Researcher: The target is a winged helix DNA-binding domain-containing protein, and the binder is a nanobody.

Target: MYNELDPVLSTPVRLAVVSALIKMKQADFSYLMEITKTTQGNLSHQLKKLNEAEYIEVIKTFKGNYPHTICKLTAKGRKAFEKYVEDIKKYLHL

Starting design: DVQLVESGGGLVQPGGSLRLSCAASESSFSTFAMAWYRQGPGEQRELVAVITSDGITNYADSVKGRFTISRDNAKNMVYLLMSNLRPEDTAVYYCNRQLRDPWGQGTQVTVSS

Predicted complex (target, then binder):
């Protein structure tokens, strides 16, 4: 049975962000820029979408005296990714 | 949607103290970092303090040692205890679930002799 894939996770940038956060305790904005290879403006937009879906916690904070952004996966985001993996396996015949 | 209501502001003399409160609607509050921002006259909104979902805090250098952010997840509340207030702390203070669109109305803090 082909379940609808979660639209929030069905874009390359948002999927990559959540996938990275499965493996990592947290990730900063610079790292997420590096792995997604998207623009700063687009990454900010996509993080806002993930945060609005309650899949990530966004922490605007300080590193020394400078602004710093950290992201962590929420329990809801983890469950959503795990379901996405189950659903896409059917599409891939796995 | 989450609605945020700030309160506790007022007029206070230099060296005084205030405690700001932020009431959030109940769903998912405990999942997210919360922060206090402030905007002085003619200034851009600036981050003052942040508290993560698991209680880790950080502060702007200008307020370290004077301000304390805290949260009560059972009551969906965030607090900012402000001590040793200075005229430079005069601003509208806002709480926010970072990256969340609607800001509250804020609460005015005025520090003047």
């Amino acid at each position: 049975m082909y379940n609808e894939l979660d639209p929030v996770l069905s874009t390359p940038v948002r999927l990559a962000v959540v996938s990275a956060l499965i493996k990592m305790k947290q990730a900063d904005f610079s790292y997420l820029m590096e792995i997604t290879k998207t623009t700063q403006g687009n990454l900010s937009h996509q993080l806002k979408k993930l945060n609005e879906a309650e899949y990530i916690e966004v922490i605007k904070t300080f590193k020394g005296n400078y602004p710093h952004t950290i992201c962590k996966l929420t329990a809801k985001g983890r469950k959503a990714f795990e379901k996405y993996v189950e659903d896409i396996k059917k599409y891939l015949h796995l | 949607d989450v609605q945020l209501v700030e309160s506790g502001g007022g007029l206070v003399q230099p060296g005084g103290s205030l405690r700001l409160s932020c009431a959030a609607s109940e769903s998912s509050f405990s999942t997210f970092a919360m922060a206090w921002y402030r905007q002085g006259p003619g200034e851009q909104r600036e981050l003052v303090a942040v508290i993560t979902s698991d209680g880790i805090t950080n502060y702007a250098d200008s307020v370290k040692g004077r301000f304390t952010i805290s949260r009560d997840n059972a009551k969906n509340m965030v607090y900012l205890l402000m001590s040793n207030l200075r005229p430079e702390d005069t601003a509208v203070y806002y709480c926010n679930r970072q990256l969340r669109d609607p800001w509250g109305q804020g609460t005015q803090v005025t520090v003047s002799s």

How does the nanobody sit?

Modeller: It lies along the target's strand from E57 to F62. Binder A33 and S53 hydrogen-bond to target E57, while binder L47 and N58 rest on target T61 and F62. CDR1 reaches target E54, and CDR3 spans the strand and the helix bearing target K48 and N51. Numbering is sequential along each chain, not an antibody scheme. All structures and outcomes here are computed, not measured.

Researcher: What does T31I/R97K/R100F do, across CDR1 and CDR3?

Modeller: Predicted binding is essentially unchanged, so the start remains the parent, the design to beat. Binder F100 covers target L47, K48 and N51, and I31 meets target E54 instead of T74. But K97 loses arginine's hydrogen bond to target N51, and binder D101 loses its salt bridge to target K48. These changes may cancel.

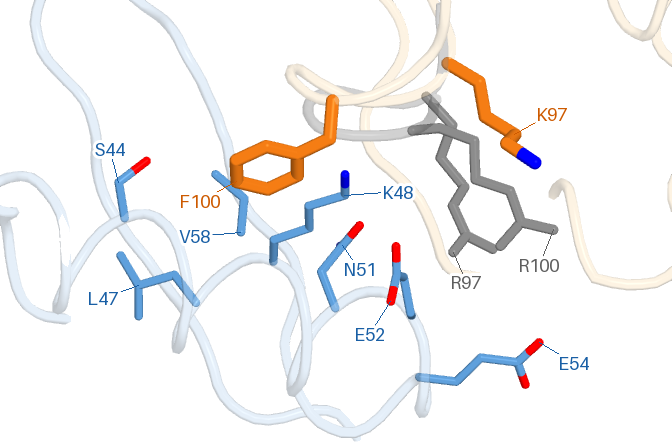
R100F and R97K near target L47, K48 and N51, with old side chains gray, new ones orange and target residues blue. Each close-up shows one of several predicted models, with close polar atoms joined by dashes; the description keeps to bonds found in a majority of the models.

Researcher: And Y59F, in CDR2?

Modeller: The calculation shows no real preference, and the parent stays. Either ring only grazes target F62, so the hydroxyl seems to contribute little.

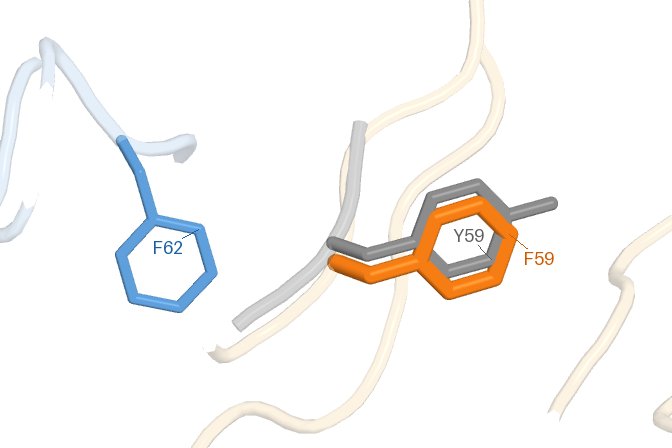
Y59F beside target F62.

Researcher: What about Q98G/L99G, in CDR3?

Modeller: That is a predicted gain, and it becomes the parent. The glycines give up packing along target V58 to K60 and a hydrogen bond to the K60 backbone. Meanwhile, binder F32 gains target E57 and T74, and binder L47 gains target K60, though some other packing goes. A smaller, more flexible loop may let the nanobody settle differently, but neither substitution can be credited alone.

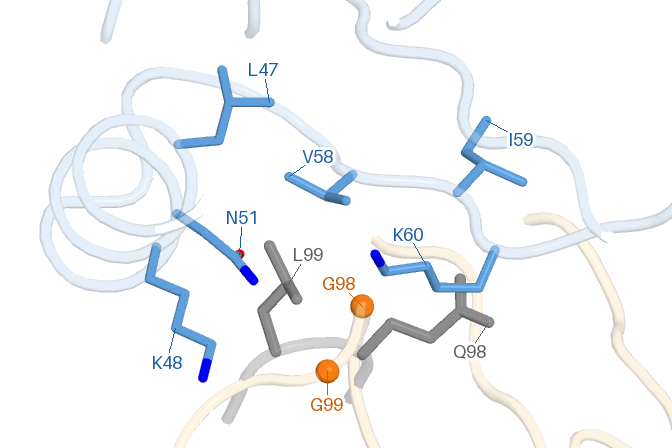
Q98G/L99G near target V58, I59 and K60.

Researcher: How does T31I fare alone?

Modeller: It brings a large predicted loss. Threonine only brushed target E57, whereas isoleucine leans on target E54. Binder F32 leaves target E57 and T74, and R97 loses a hydrogen bond to target N51. Other contacts form along the strand, so the size of the loss is unexplained.

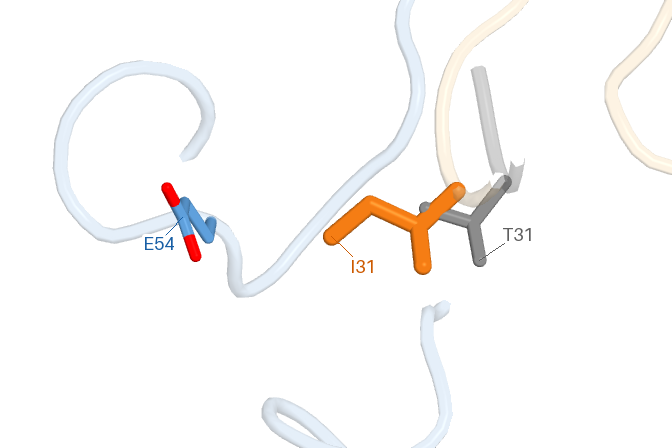
T31I beside target E54.

Researcher: What happens with F32Y/A33L/G98T?

Modeller: The variant is strongly disfavored by the calculation, with no reliable placement. In the parent, binder F32 lies on target E54, E57 and T74, and A33 sits against the strand. All three substitutions enlarge residues close to the target, so crowding is plausible.

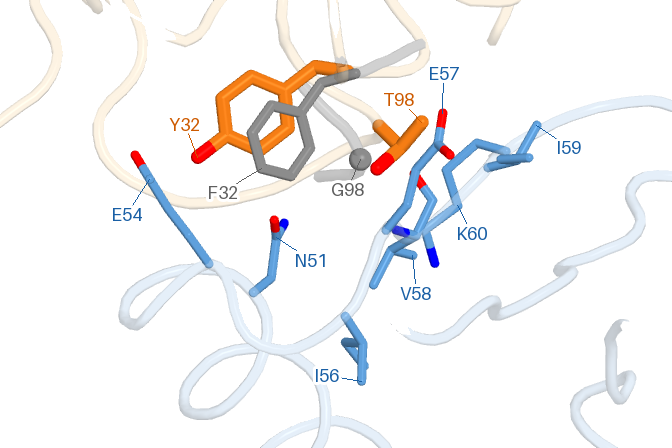
F32Y and G98T, overlaid on the parent's pose, near target E54, E57 and V58.

Researcher: And F32D/D101S?

Modeller: The modelled interaction gets weaker. Binder D32 hydrogen-bonds to target N51 but gives up the ring's packing, and S101 cannot keep the salt bridge to target K48. A carboxylate may also be unwelcome near the acidic target residues E54 and E57.

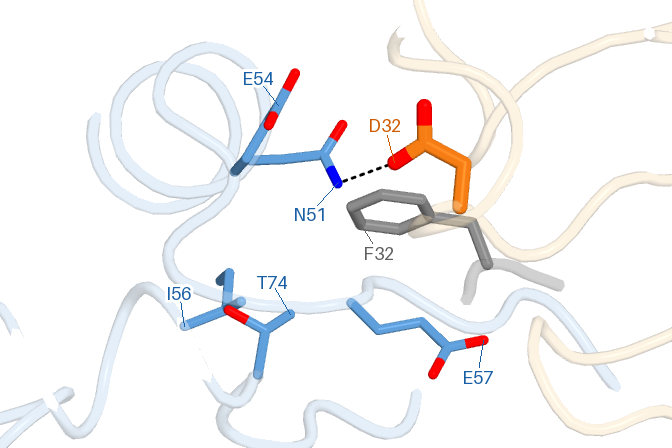
F32D near target N51, E54 and E57.

Researcher: What does S53Q/G98D give?

Modeller: Predicted binding is sharply reduced, and the pose is uncertain. Binder S53 has no stable contact in this parent, while G98 skims target N51, V58 and K60. Aspartate might be hard to accommodate there, but the glutamine could also be responsible.

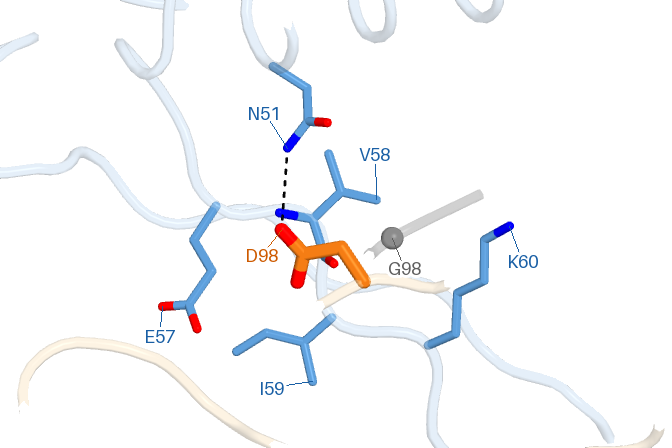
G98D near target N51, V58 and K60.

Researcher: And G98R by itself?

Modeller: A large predicted loss follows, with no dependable pose. This time position 98 alone is responsible. Arginine adds bulk and positive charge near target K60, and removes glycine's backbone freedom. Any of these could matter.

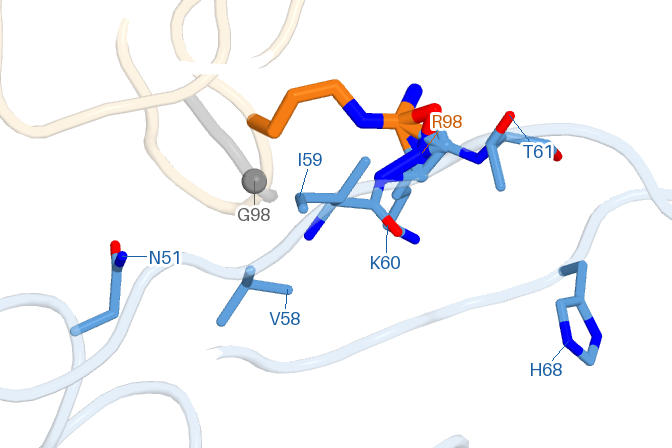
G98R near target V58, I59 and K60.

Researcher: How about N58M/R97G/G99Y?

Modeller: The modelled interaction becomes much weaker. Binder Y99 adds packing on target L47, K48, V58 and K60. However, M58 loses asparagine's hydrogen bonds to target T61 and F62, and G97 loses arginine's bonds to target N51 and salt bridge to E54. The added packing apparently cannot compensate.

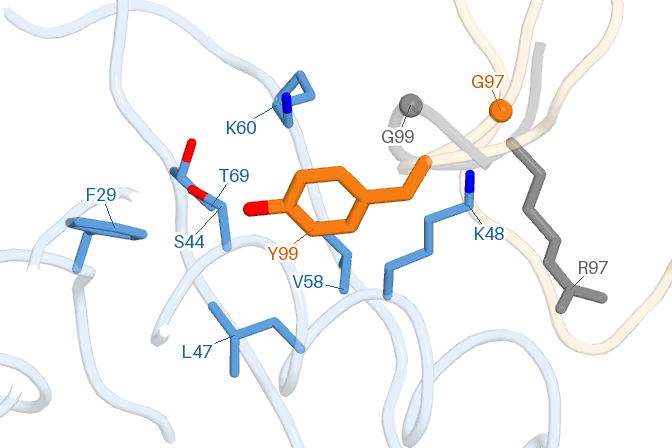
G99Y and R97G near target L47, K48, V58 and K60.

Researcher: What does R100F do on its own?

Modeller: Predicted binding is improved, and this becomes the parent. Arginine rested on target E52, whereas phenylalanine spreads over target L47, K48, N51 and V58, between helix and strand. The ring probably suits the leucine, valine and lysine's hydrocarbon stem. Binder A33, T52 and S53 also regain strand contacts, while F32 and R97 give some up.

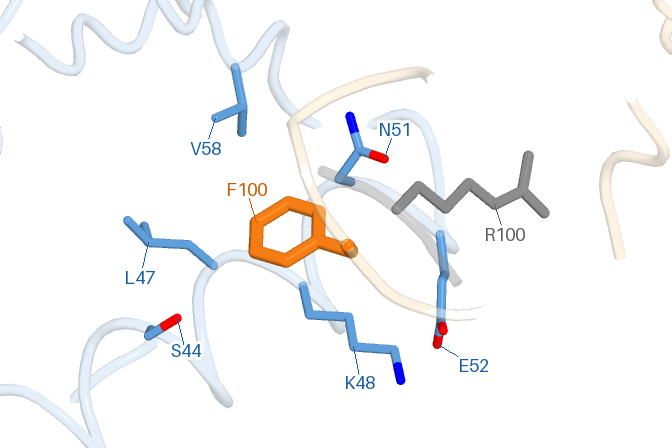
R100F near target L47, K48, N51 and V58.

Researcher: And T31I/M34W/R97K?

Modeller: The calculation favors it, so all three carry forward. Binder I31 and S28 now pack against target E54, and F32 against target N51. K97 gives up arginine's hydrogen bonds to target N51. Neither methionine nor tryptophan at 34 holds a target contact, so any effect there is presumably indirect. T31I alone was a large predicted loss in an earlier parent, suggesting its effect depends on the surrounding residues.

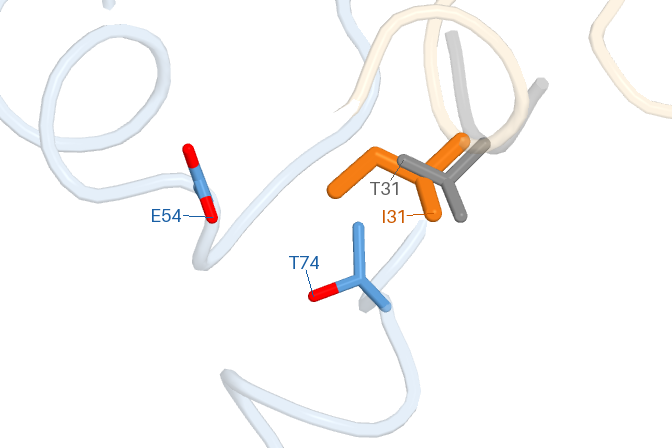
T31I near target E54 and T74.

Researcher: What about F100L?

Modeller: It is a predicted loss. Leucine keeps target K48 and N51 but no longer reaches L47 or V58, and binder V50 slips off target K60. Hydrophobicity alone seems insufficient without the ring's reach.

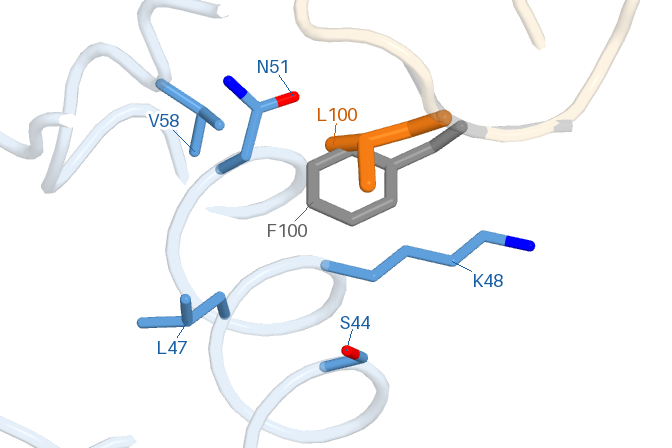
F100L near target L47, K48, N51 and V58.

Researcher: How does I31Y/V50Y fare?

Modeller: It is heavily disfavored by the calculation, which finds no convincing pose. The parent's I31 touches target E54, and its V50 fits against target K60 and T61. Tyrosine may be too large at either site.

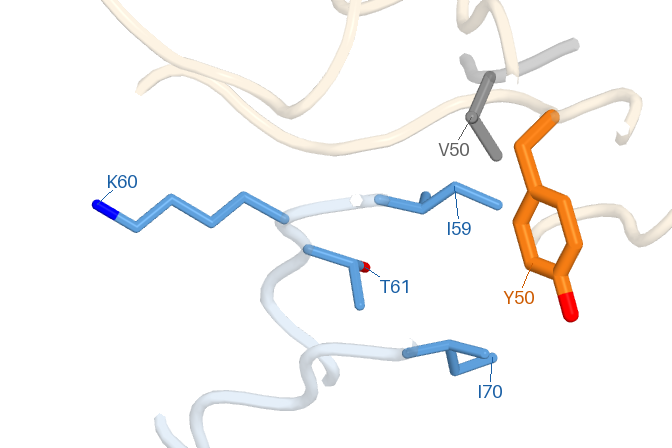
V50Y near target I59, K60 and T61.

Researcher: And F32V/G98Y?

Modeller: Predicted binding drops steeply, with no trustworthy placement. Valine shortens the side chain that covered target N51 and E54, while tyrosine puts a ring where glycine skimmed target V58 and K60. A gap, crowding or both could be responsible.

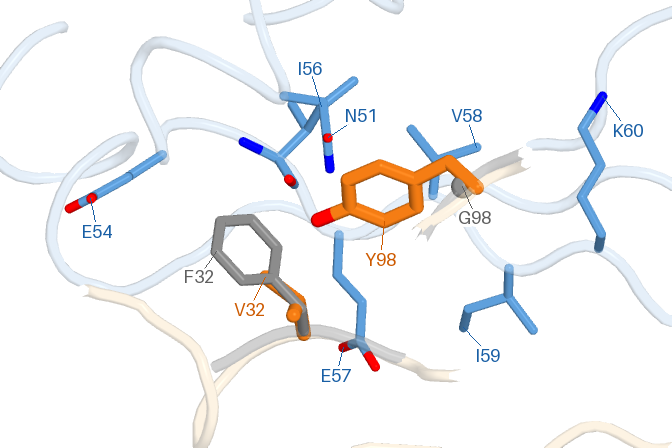
G98Y and F32V, overlaid on the parent's pose, near target N51, E54, V58 and K60.

Researcher: What comes of S28M/F32L/K97Y?

Modeller: The result is a large predicted loss. Binder M28 still touches target E54 but loses serine's hydrogen bond, and L32 makes only glancing contact where phenylalanine packed. Y97 gains packing on target N51, and binder E26 no longer sits near the like-charged target E54, but these apparently do not offset the losses.

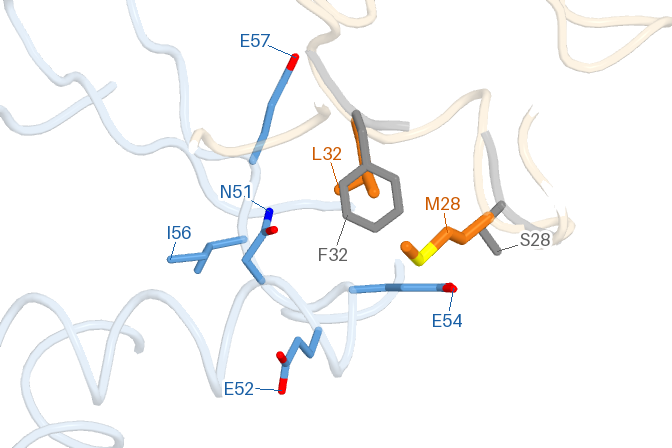
F32L and S28M near target N51, E54 and E57.

Researcher: And I31L/V50I?

Modeller: The modelled interaction is far weaker. Binder L31 only brushes target E54, where isoleucine packed, while I50 keeps target K60 and T61 and adds I59. Shape may matter, but such modest contact changes do not explain so large a loss.

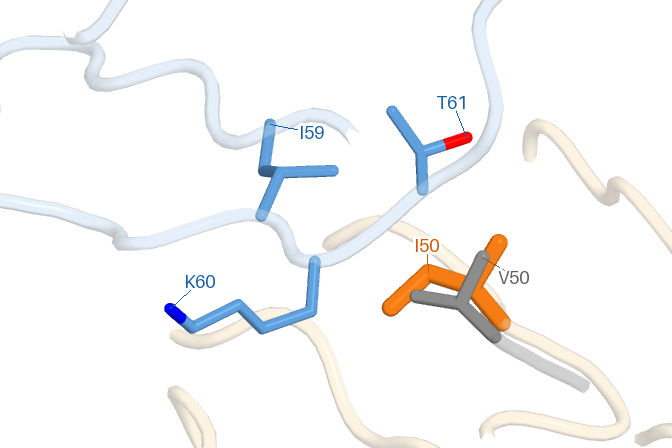
V50I near target I59, K60 and T61.

Researcher: What does D101W do, in CDR3?

Modeller: Predicted binding is about the same, and the parent stays. Binder D101 has no salt bridge to lose in this parent, and tryptophan, like aspartate, hardly meets target K48.

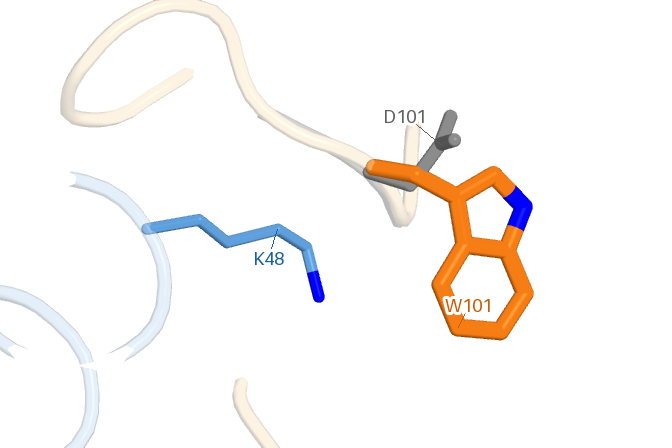
D101W beside target K48.

Researcher: How about S53N/Y59S/G98S?

Modeller: The variant is disfavored by the calculation. Binder S98 adds hydrogen bonds to target N51 and the V58 backbone, but N53 loses serine's bonds to target E57. CDR1 also loses packing on target E54 and N51, while position 59 still only grazes target F62. The new bonds seem not to repay those losses.

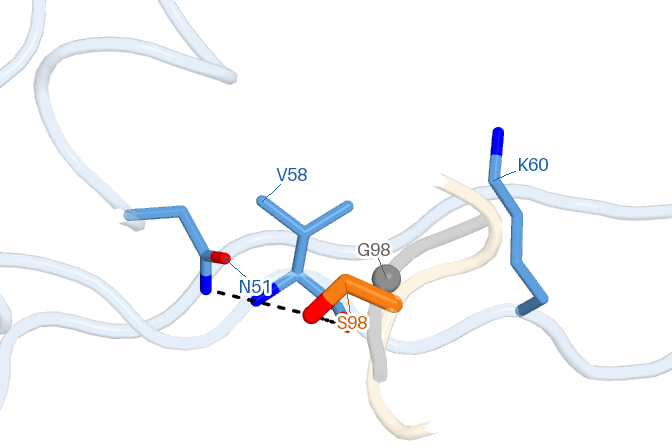
G98S near target N51, V58 and K60.

Researcher: And V50I/G98R?

Modeller: Predicted binding is greatly reduced, and no clear pose emerges. Both substitutions add bulk near target K60, which binder V50 and G98 border in the parent. G98R alone did the same earlier, so it may be sufficient here.

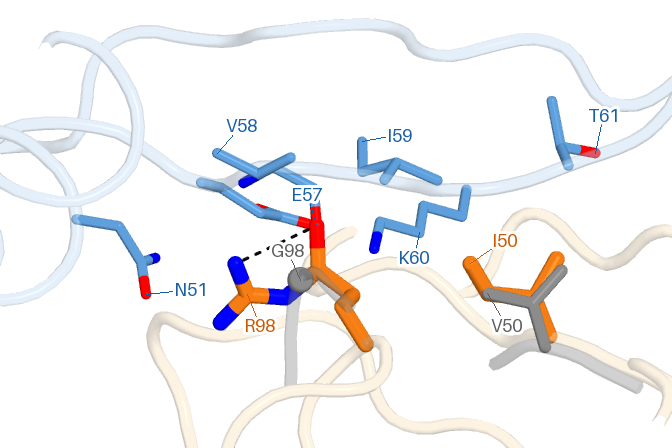
G98R and V50I near target V58, K60 and T61.

Researcher: Which design comes out best overall?

Modeller: The one carrying T31I/M34W/R97K/Q98G/L99G/R100F. It has a confident modelled interface and a large predicted gain over the start.

Final design: DVQLVESGGGLVQPGGSLRLSCAASESSFSIFAWAWYRQGPGEQRELVAVITSDGITNYADSVKGRFTISRDNAKNMVYLLMSNLRPEDTAVYYCNKGGFDPWGQGTQVTVSS

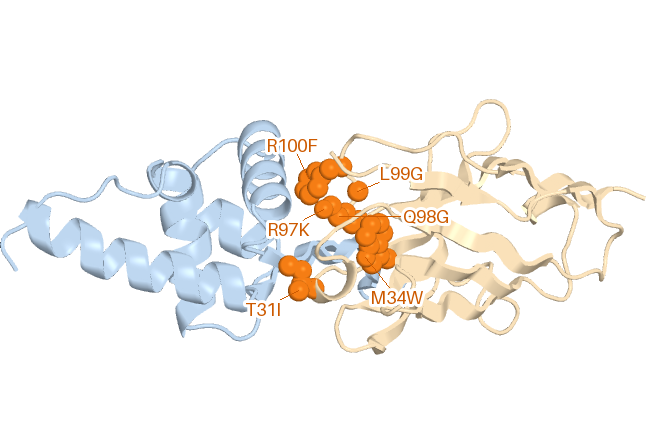
The final complex, with target pale blue, binder pale orange and side chains that differ from the start as orange spheres.

Researcher: What does this target want from a binder?

Modeller: The predictions favor an aromatic ring at binder position 100, covering target L47, K48, N51 and V58, with glycines at 98 and 99. Along the target strand, they favor keeping small binder residues A33 and S53 bonded to E57, compact T52 and V50 against I59 to T61, and polar N58 bonded to T61 and F62, with binder L47 and A60 packing nearby. Around target E54, they favor serine's hydroxyl at 28, phenylalanine at 32 and, in the final context, isoleucine at 31. Many of these preferences rest on contacts or combined substitutions rather than isolated ones.

Binder positions 59 and 101 look more tolerant. The predictions argue against shrinking F100, replacing F32 or G98, enlarging V50, and trading established hydrogen bonds for extra bulk.